Interviewer: The target is UPF0102 protein B5F78_12015, from Bacteroidales: MAEHNDLGKEGEDEAVRYLTEKGYCILHRNWRRGRNELDIIATKDGQLVFVEVKTRRNETYGHAEDAVNDRKIRTLVSLADSYIKKFELDLPARFDVITVIGEKPPFHIEHIENAFLPPIW

The starting nanobody, numbered sequentially along its chain: QVQLVESGGGLVRPGGSLRLSCAASGSISRLLYMGWYRQAPGKQRELVARIAFTGYTDYADSVKGRFTISRDNAKNAVYLQMNSLKPEDTAVYYCNAQSKKNLNQQYWGQGTQVTVSS

A model of the two together, with the target as the first chain:
Amino acid sequence: MAEHNDLGKEGEDEAVRYLTEKGYCILHRNWRRGRNELDIIATKDGQLVFVEVKTRRNETYGHAEDAVNDRKIRTLVSLADSYIKKFELDLPARFDVITVIGEKPPFHIEHIENAFLPPIW
Amino acid sequence: QVQLVESGGGLVRPGGSLRLSCAASGSISRLLYMGWYRQAPGKQRELVARIAFTGYTDYADSVKGRFTISRDNAKNAVYLQMNSLKPEDTAVYYCNAQSKKNLNQQYWGQGTQVTVSS
Repeated sequence: MAEHNDLGKEGEDEAVRYLTEKGYCILHRNWRRGRNELDIIATKDGQLVFVEVKTRRNETYGHAEDAVNDRKIRTLVSLADSYIKKFELDLPARFDVITVIGEKPPFHIEHIENAFLPPIW
Repeated sequence: QVQLVESGGGLVRPGGSLRLSCAASGSISRLLYMGWYRQAPGKQRELVARIAFTGYTDYADSVKGRFTISRDNAKNAVYLQMNSLKPEDTAVYYCNAQSKKNLNQQYWGQGTQVTVSS
């Protein structure tokens, strides 16, 4: 039985293929702590890269909805810190967002490097 | 310090198989990746396969489906099972390891020759 509504899983698989083709080395997918997860964790150019993957059926909504809200940012930064400590990594880190657009191949990929930093208040 | 010792290279006919081994010693808990690169005469050294400390594997497109990287934690070793070998796979194969602390800190074995010929 096909899960034709599992766009998120197909999108993550496509994001991994894209990253691998661009020379990223994958460390983990779907790393969880509690109910939250880091979608993709990789390395590139001496950096540890945490990638949040978003999926969309089409481009109707535009780029504004690809943003990660402040609460999500704080959650992802906390998870990334936990990951770094757990595995004793000593690499500079960055956060990227990949948006995968389409219902089936070929997908369109939008990759925003250094998409966010923790808010400063 | 990490030392890498390779074995298992040799001469094989097209369609044959070989298994490369790489034993690691030293500060192996500091390794992010272990893997295999190869270099044919007149060509650049290229990634063949690597395995992260997490178990995730990555392969060059030219070897997917034919080569399998694996590790044995008890022996601190990684293996490259090479099936359906082609003349284009002829190269010196190098074991490689990369540090969790600095991706520019790499360790290399001496290399083992693989020759695929009729």

Designer: Every structure and binding outcome here is a computational prediction, not a measurement.

Interviewer: What happens with L32Y/T54L?

Designer: The binder's Leu32, in CDR1, rests against target Leu27. Thr54, in CDR2, touches target Leu27 and His28 and hydrogen-bonds to the Leu27 backbone. Predicted binding is far weaker, with no reliable pose. Leucine cannot replace threonine's hydroxyl, and tyrosine may be too bulky; either could be responsible.

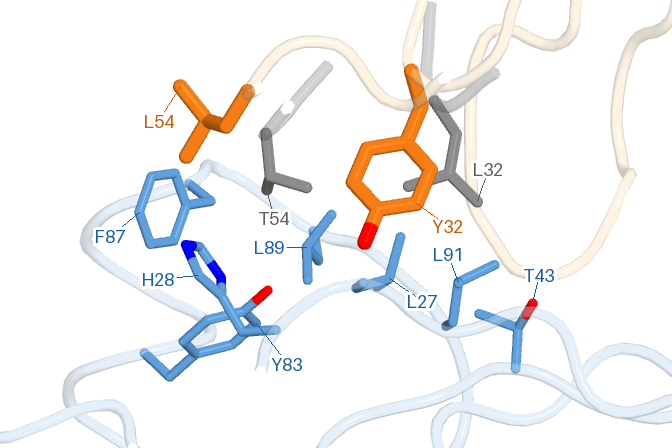
L32Y/T54L overlaid on the earlier pose near target Leu27 and His28, with old side chains gray, new ones orange and target residues blue. Each close-up shows one of several predicted models, with close polar atoms joined by dashes; a bond that most other predictions lack is treated as absent in the text.

Interviewer: And A52P/S99G?

Designer: Ala52, in CDR2, grazes target Ile26 and Leu27, while Ser99, in CDR3, has no consistent contact. The variant ranks higher and becomes the working design. Pro52 packs against target Cys25, perhaps also stiffening its loop, and Gly99 brushes target Leu91. Binder Leu32 gains target Thr43, though Lys100 loses its hydrogen bond to the target's Phe87 backbone. Neither substitution can be credited alone.

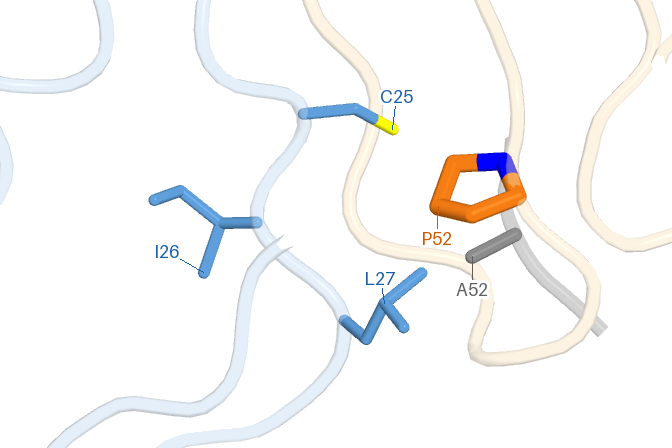
A52P beside target Cys25, Ile26 and Leu27.

Interviewer: What about T54I/L103V?

Designer: Thr54 still bonds to the target's Leu27 backbone, and CDR3's Leu103 now lies against target Pro92. This is a much poorer predicted binder, without a dependable pose. Isoleucine keeps threonine's branching but lacks its hydroxyl, so the lost bond is a plausible cause, though the shorter Val103 may contribute.

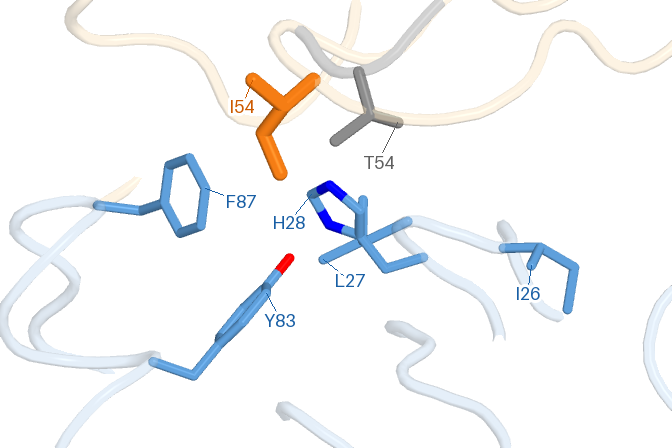
T54I near target Ile26, Leu27 and His28.

Interviewer: How does R50M/D58L fare?

Designer: In CDR2, Arg50 packs against target Cys25, and Asp58 only skims target Thr20 and Tyr24. The pair ranks lower. Met50 keeps the Cys25 contact and Leu58 settles against Thr20, so packing doesn't explain the drop. Removing two charged side chains may cost favorable polar interactions.

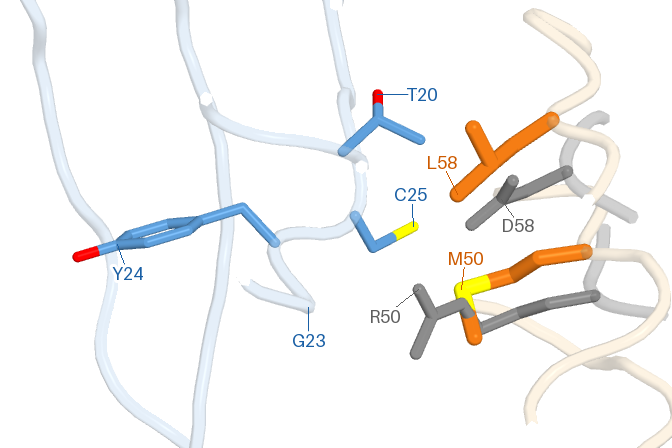
R50M/D58L with target Thr20, Gly23, Tyr24 and Cys25.

Interviewer: What does G99S/L103N do?

Designer: Gly99, which returns to serine, just reaches target Leu91, and Leu103 sits on target Pro92. Predicted binding is stronger, so this becomes the working design. Asn103 has no stable contact, but binder Leu32 gains target Leu91, Phe53 gains target Leu27, and Lys100 recovers its bond to target Phe87. Binder Lys101 loses its packing on target Asp90. The benefit may come from CDR3 settling differently.

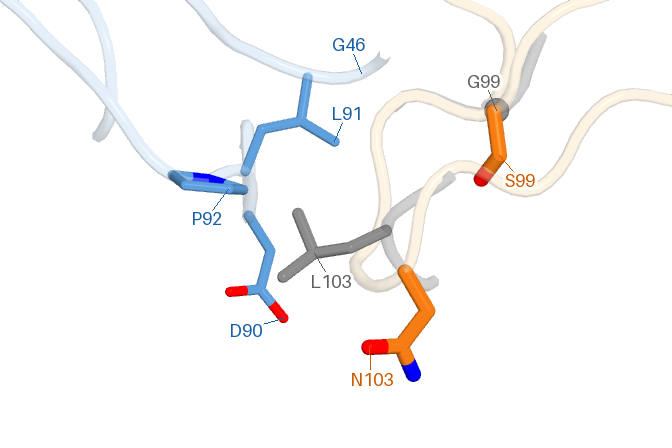
G99S/L103N near target Asp90, Leu91 and Pro92.

Interviewer: And L32N/S99D?

Designer: Leu32 now touches target Thr43 and Leu91, and Ser99 grazes that same leucine. By the model, the variant is far less likely to bind, and no convincing pose emerges. An amide and a carboxylate probably suit this hydrophobic patch poorly, and Asp99 might also be repelled by target Asp90.

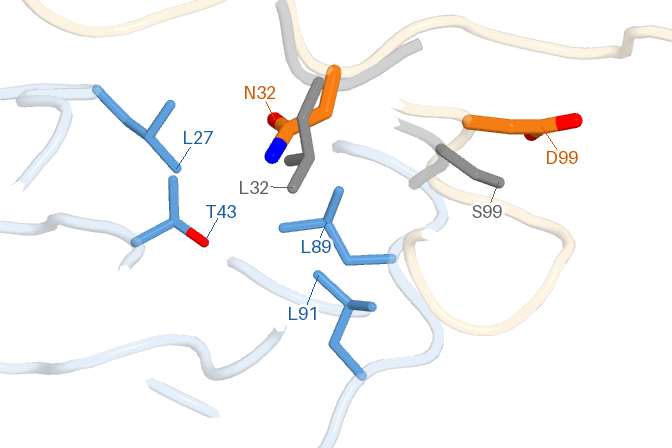
L32N/S99D overlaid on the earlier pose near target Thr43, Leu89 and Leu91.

Interviewer: What about L32I/F53Y?

Designer: Leu32 contacts target Thr43 and Leu91, while CDR2's Phe53 lies against target Leu27 and Phe87. The result ranks far lower. Ile32 packs against Leu27 and Leu91, and Tyr53 keeps the ring's contacts while adding a hydrogen bond to target Tyr83. Binder Tyr56 loses target Ile26. These contacts hardly explain so large a drop, but a new hydrogen bond evidently guarantees nothing.

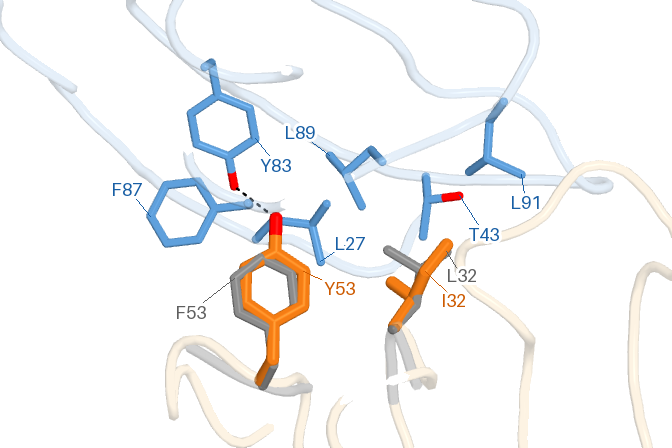
L32I/F53Y with target Leu27, Tyr83, Phe87 and Leu91.

Interviewer: And F53Y/K100I?

Designer: Phe53 touches target Leu27 and Phe87. CDR3's Lys100 packs against target Leu89, bonds to the Phe87 backbone, and pairs its own backbone with that of Asp90. Predicted binding is much weaker, with no trustworthy pose. Isoleucine lacks lysine's reach and polar tip, but Tyr53 also featured in the previous drop, so the cause is uncertain.

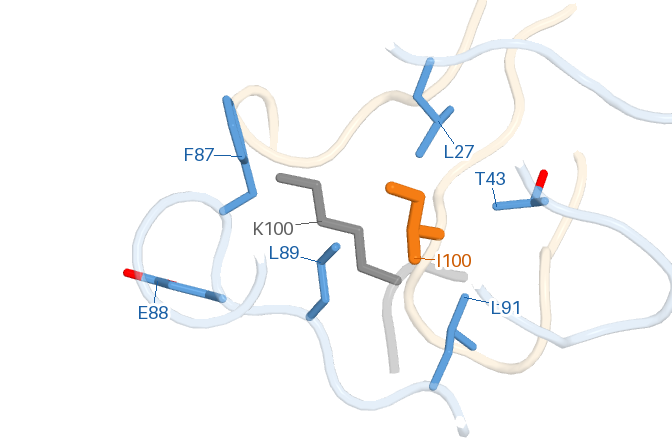
K100I near target Phe87, Glu88 and Leu89.

Interviewer: How does Y33W/R50H turn out?

Designer: Tyr33, in CDR1, contacts target Cys25 and Thr43. Arg50 shares Cys25 and now bonds to the target's Tyr24 backbone. The variant is a far poorer predicted binder. Both new rings touch Cys25, but the Thr43 contact and Tyr24 bond disappear, as do CDR3 bonds to the target's Phe87 and Asp90 backbones. New packing on target Thr20 and Pro92 apparently cannot compensate. Tryptophan may crowd the site, and histidine may be too short.

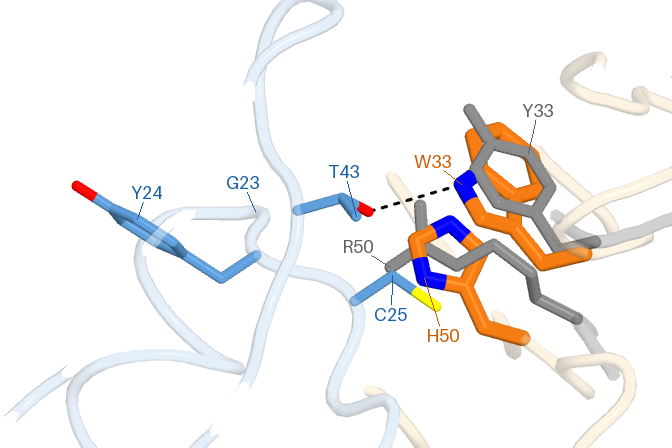
Y33W/R50H with target Tyr24, Cys25 and Thr43.

Interviewer: What happens with R50F/K101F?

Designer: Arg50 holds target Tyr24 and Cys25, while CDR3's Lys101 lightly touches target Glu88, Asp90 and Leu91. This ranks much lower and cannot be placed reliably. Phenylalanine offers neither arginine's hydrogen bond nor lysine's positive charge beside two acidic residues, and both losses could matter.

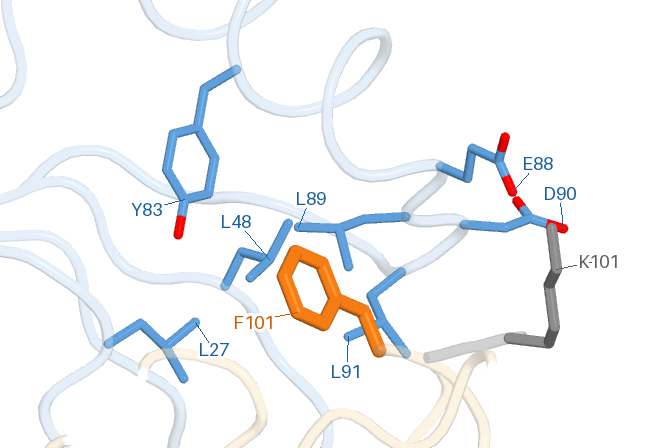
K101F overlaid on the earlier pose near target Glu88, Asp90 and Leu91.

Interviewer: And Y33M/S99V?

Designer: Tyr33 sits against target Cys25 and Thr43, and Ser99 skims target Leu91. This is a better predicted binder and becomes the working design. Met33 keeps only Cys25, Val99 still just brushes Leu91, and binder Arg50 now bonds to the target's Gly23 backbone. Flexible methionine may let its neighbors fit better, or valine may steady CDR3; the trial cannot separate them.

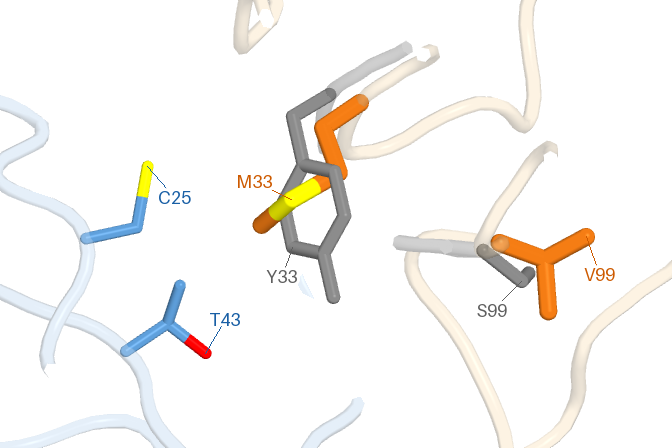
Y33M/S99V with target Cys25 and Thr43.

Interviewer: What does Y56T/K101N do?

Designer: CDR2's Tyr56 spans target Ile26, Leu27 and His28, and Lys101 again packs against target Asp90. Predicted binding is weaker. Thr56 reaches only Ile26, and Asn101 merely grazes Asp90 and Leu91. The shorter side chains probably cover too little surface, and a favorable charge is lost too.

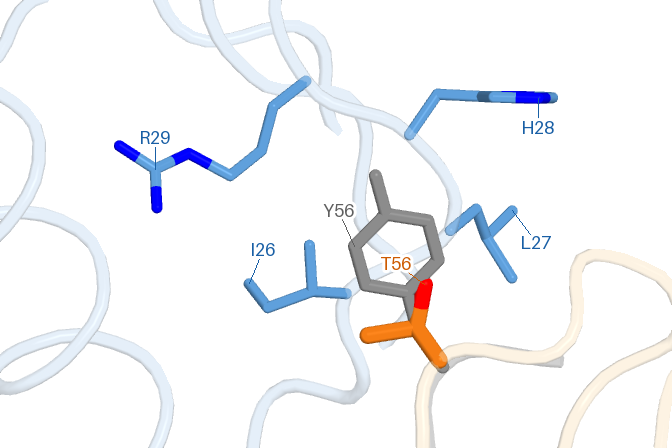
Y56T beside target Ile26, Leu27, His28 and Arg29.

Interviewer: What about L32Y/P52V?

Designer: Leu32 bridges target Leu27 and Leu91, and Pro52 rests on target Cys25 and Leu27. The model finds this far less likely to bind and gives no firm pose. Tyrosine may again be too large, while valine gives up proline's backbone constraint.

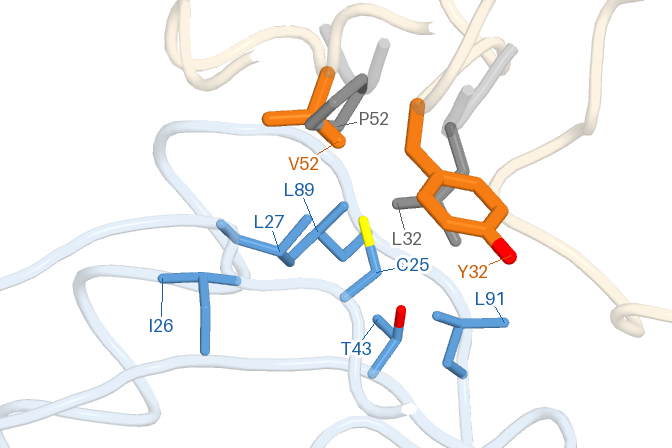
L32Y/P52V with target Cys25, Leu27 and Leu91.

Interviewer: And L32E/N104G?

Designer: Leu32 contacts the same target leucines. CDR3's Asn104 packs against target Asp45 and bonds to the Gly46 backbone. The variant ranks far lower, with its pose unresolved. Burying glutamate between leucines is likely costly, and glycine removes the side chain at a separate contact.

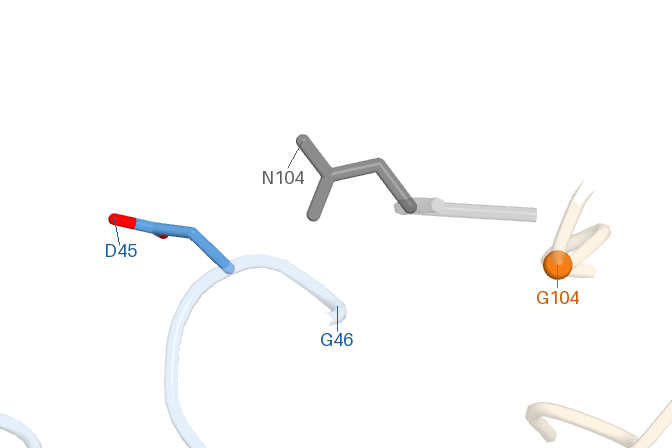
N104G overlaid on the earlier pose beside target Asp45 and Gly46.

Interviewer: How does L32V/N103D fare?

Designer: Leu32 touches target Leu27 and Leu91, and Asn103 now rests on target Pro92. Predicted binding is far weaker, and no pose is credible. Valine may be too short to bridge the leucines, while aspartate adds negative charge near an already acidic loop.

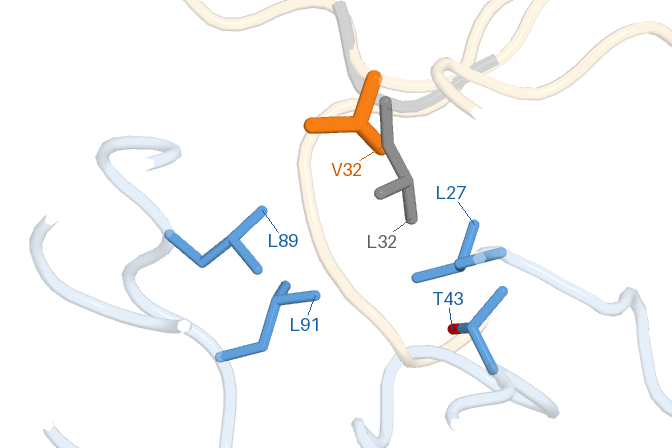
L32V overlaid on the earlier pose near target Leu27 and Leu91.

Interviewer: What about L32Q/Y56N?

Designer: Leu32 sits between target Leu27 and Leu91, while Tyr56 covers target Ile26 through His28. This is a much poorer predicted binder, lacking a reliable pose. Both substitutions put amides where larger hydrophobic surfaces had been, probably undermining the packing around Leu27.

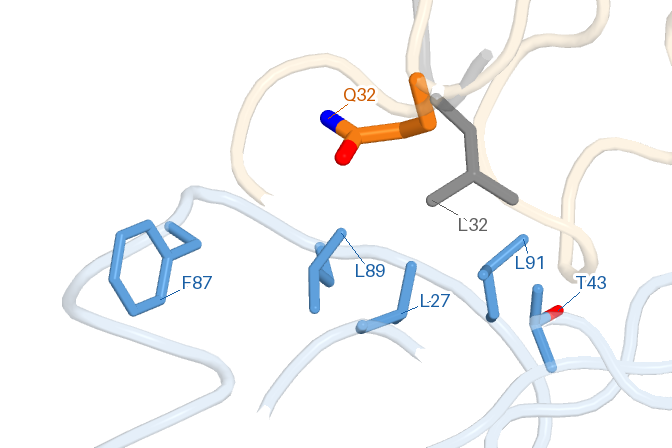
L32Q overlaid on the earlier pose near target Leu27, Leu89 and Leu91.

Interviewer: And L32S/R50I?

Designer: Leu32 has its usual leucine partners, and Arg50 packs against target Cys25 while bonding to the Gly23 backbone. The pair ranks far lower, with no dependable placement. Serine likely leaves a gap, and isoleucine's side chain cannot make arginine's bond.

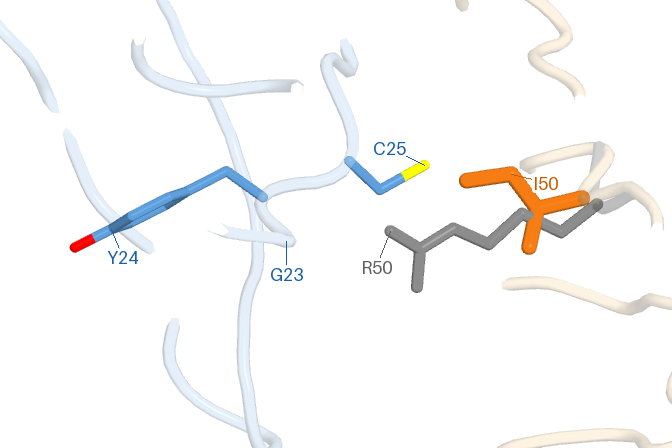
R50I overlaid on the earlier pose beside target Gly23, Tyr24 and Cys25.

Interviewer: Which design comes out best overall?

Designer: The working design carrying Y33M/A52P/S99V/L103N. It is a far better predicted binder than the start, though confidence in its interface is only moderate.

Its sequence is: QVQLVESGGGLVRPGGSLRLSCAASGSISRLLMMGWYRQAPGKQRELVARIPFTGYTDYADSVKGRFTISRDNAKNAVYLQMNSLKPEDTAVYYCNAQVKKNNNQQYWGQGTQVTVSS

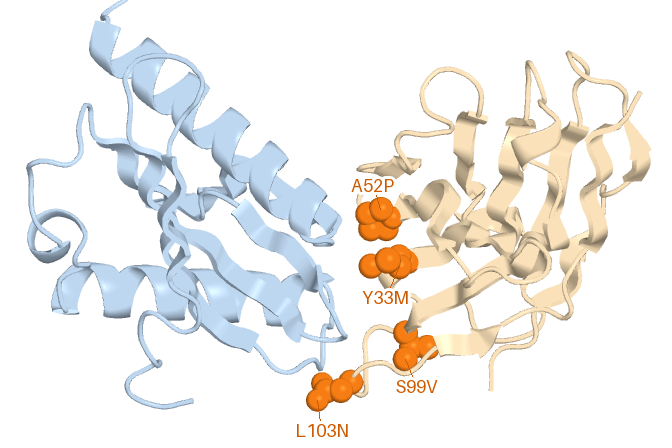
The final complex, with the target pale blue, the binder pale orange and side chains that differ from the start as orange spheres.

Interviewer: What does this target want from a binder?

Designer: The predictions favor hydrophobic coverage of the target's strand from Cys25 to His28 and of nearby Phe87, Leu89 and Leu91. On the binder, that means leucine at 32, flexible methionine at 33, compact proline at 52, and aromatic rings in Phe53 and Tyr56.

They also favor polar groups that reach exposed target backbone: Arg50 to Gly23, Thr54 to Leu27, Lys100 to Phe87, and Asn104 to Gly46. Binder Lys100 also pairs backbones with target Asp90, beside which Lys101 supplies positive charge. Valine at 99 and neutral asparagine at 103 fit the best design.

Avoid replacing Leu32, since every variant doing so ranks far lower, even with isoleucine. The predictions also disfavor swapping those polar anchors for hydrophobic residues, shrinking Tyr56, tyrosine at 53, and acidic side chains in CDR3 near target Asp90. Because every substitution comes paired with another, each preference remains an inference.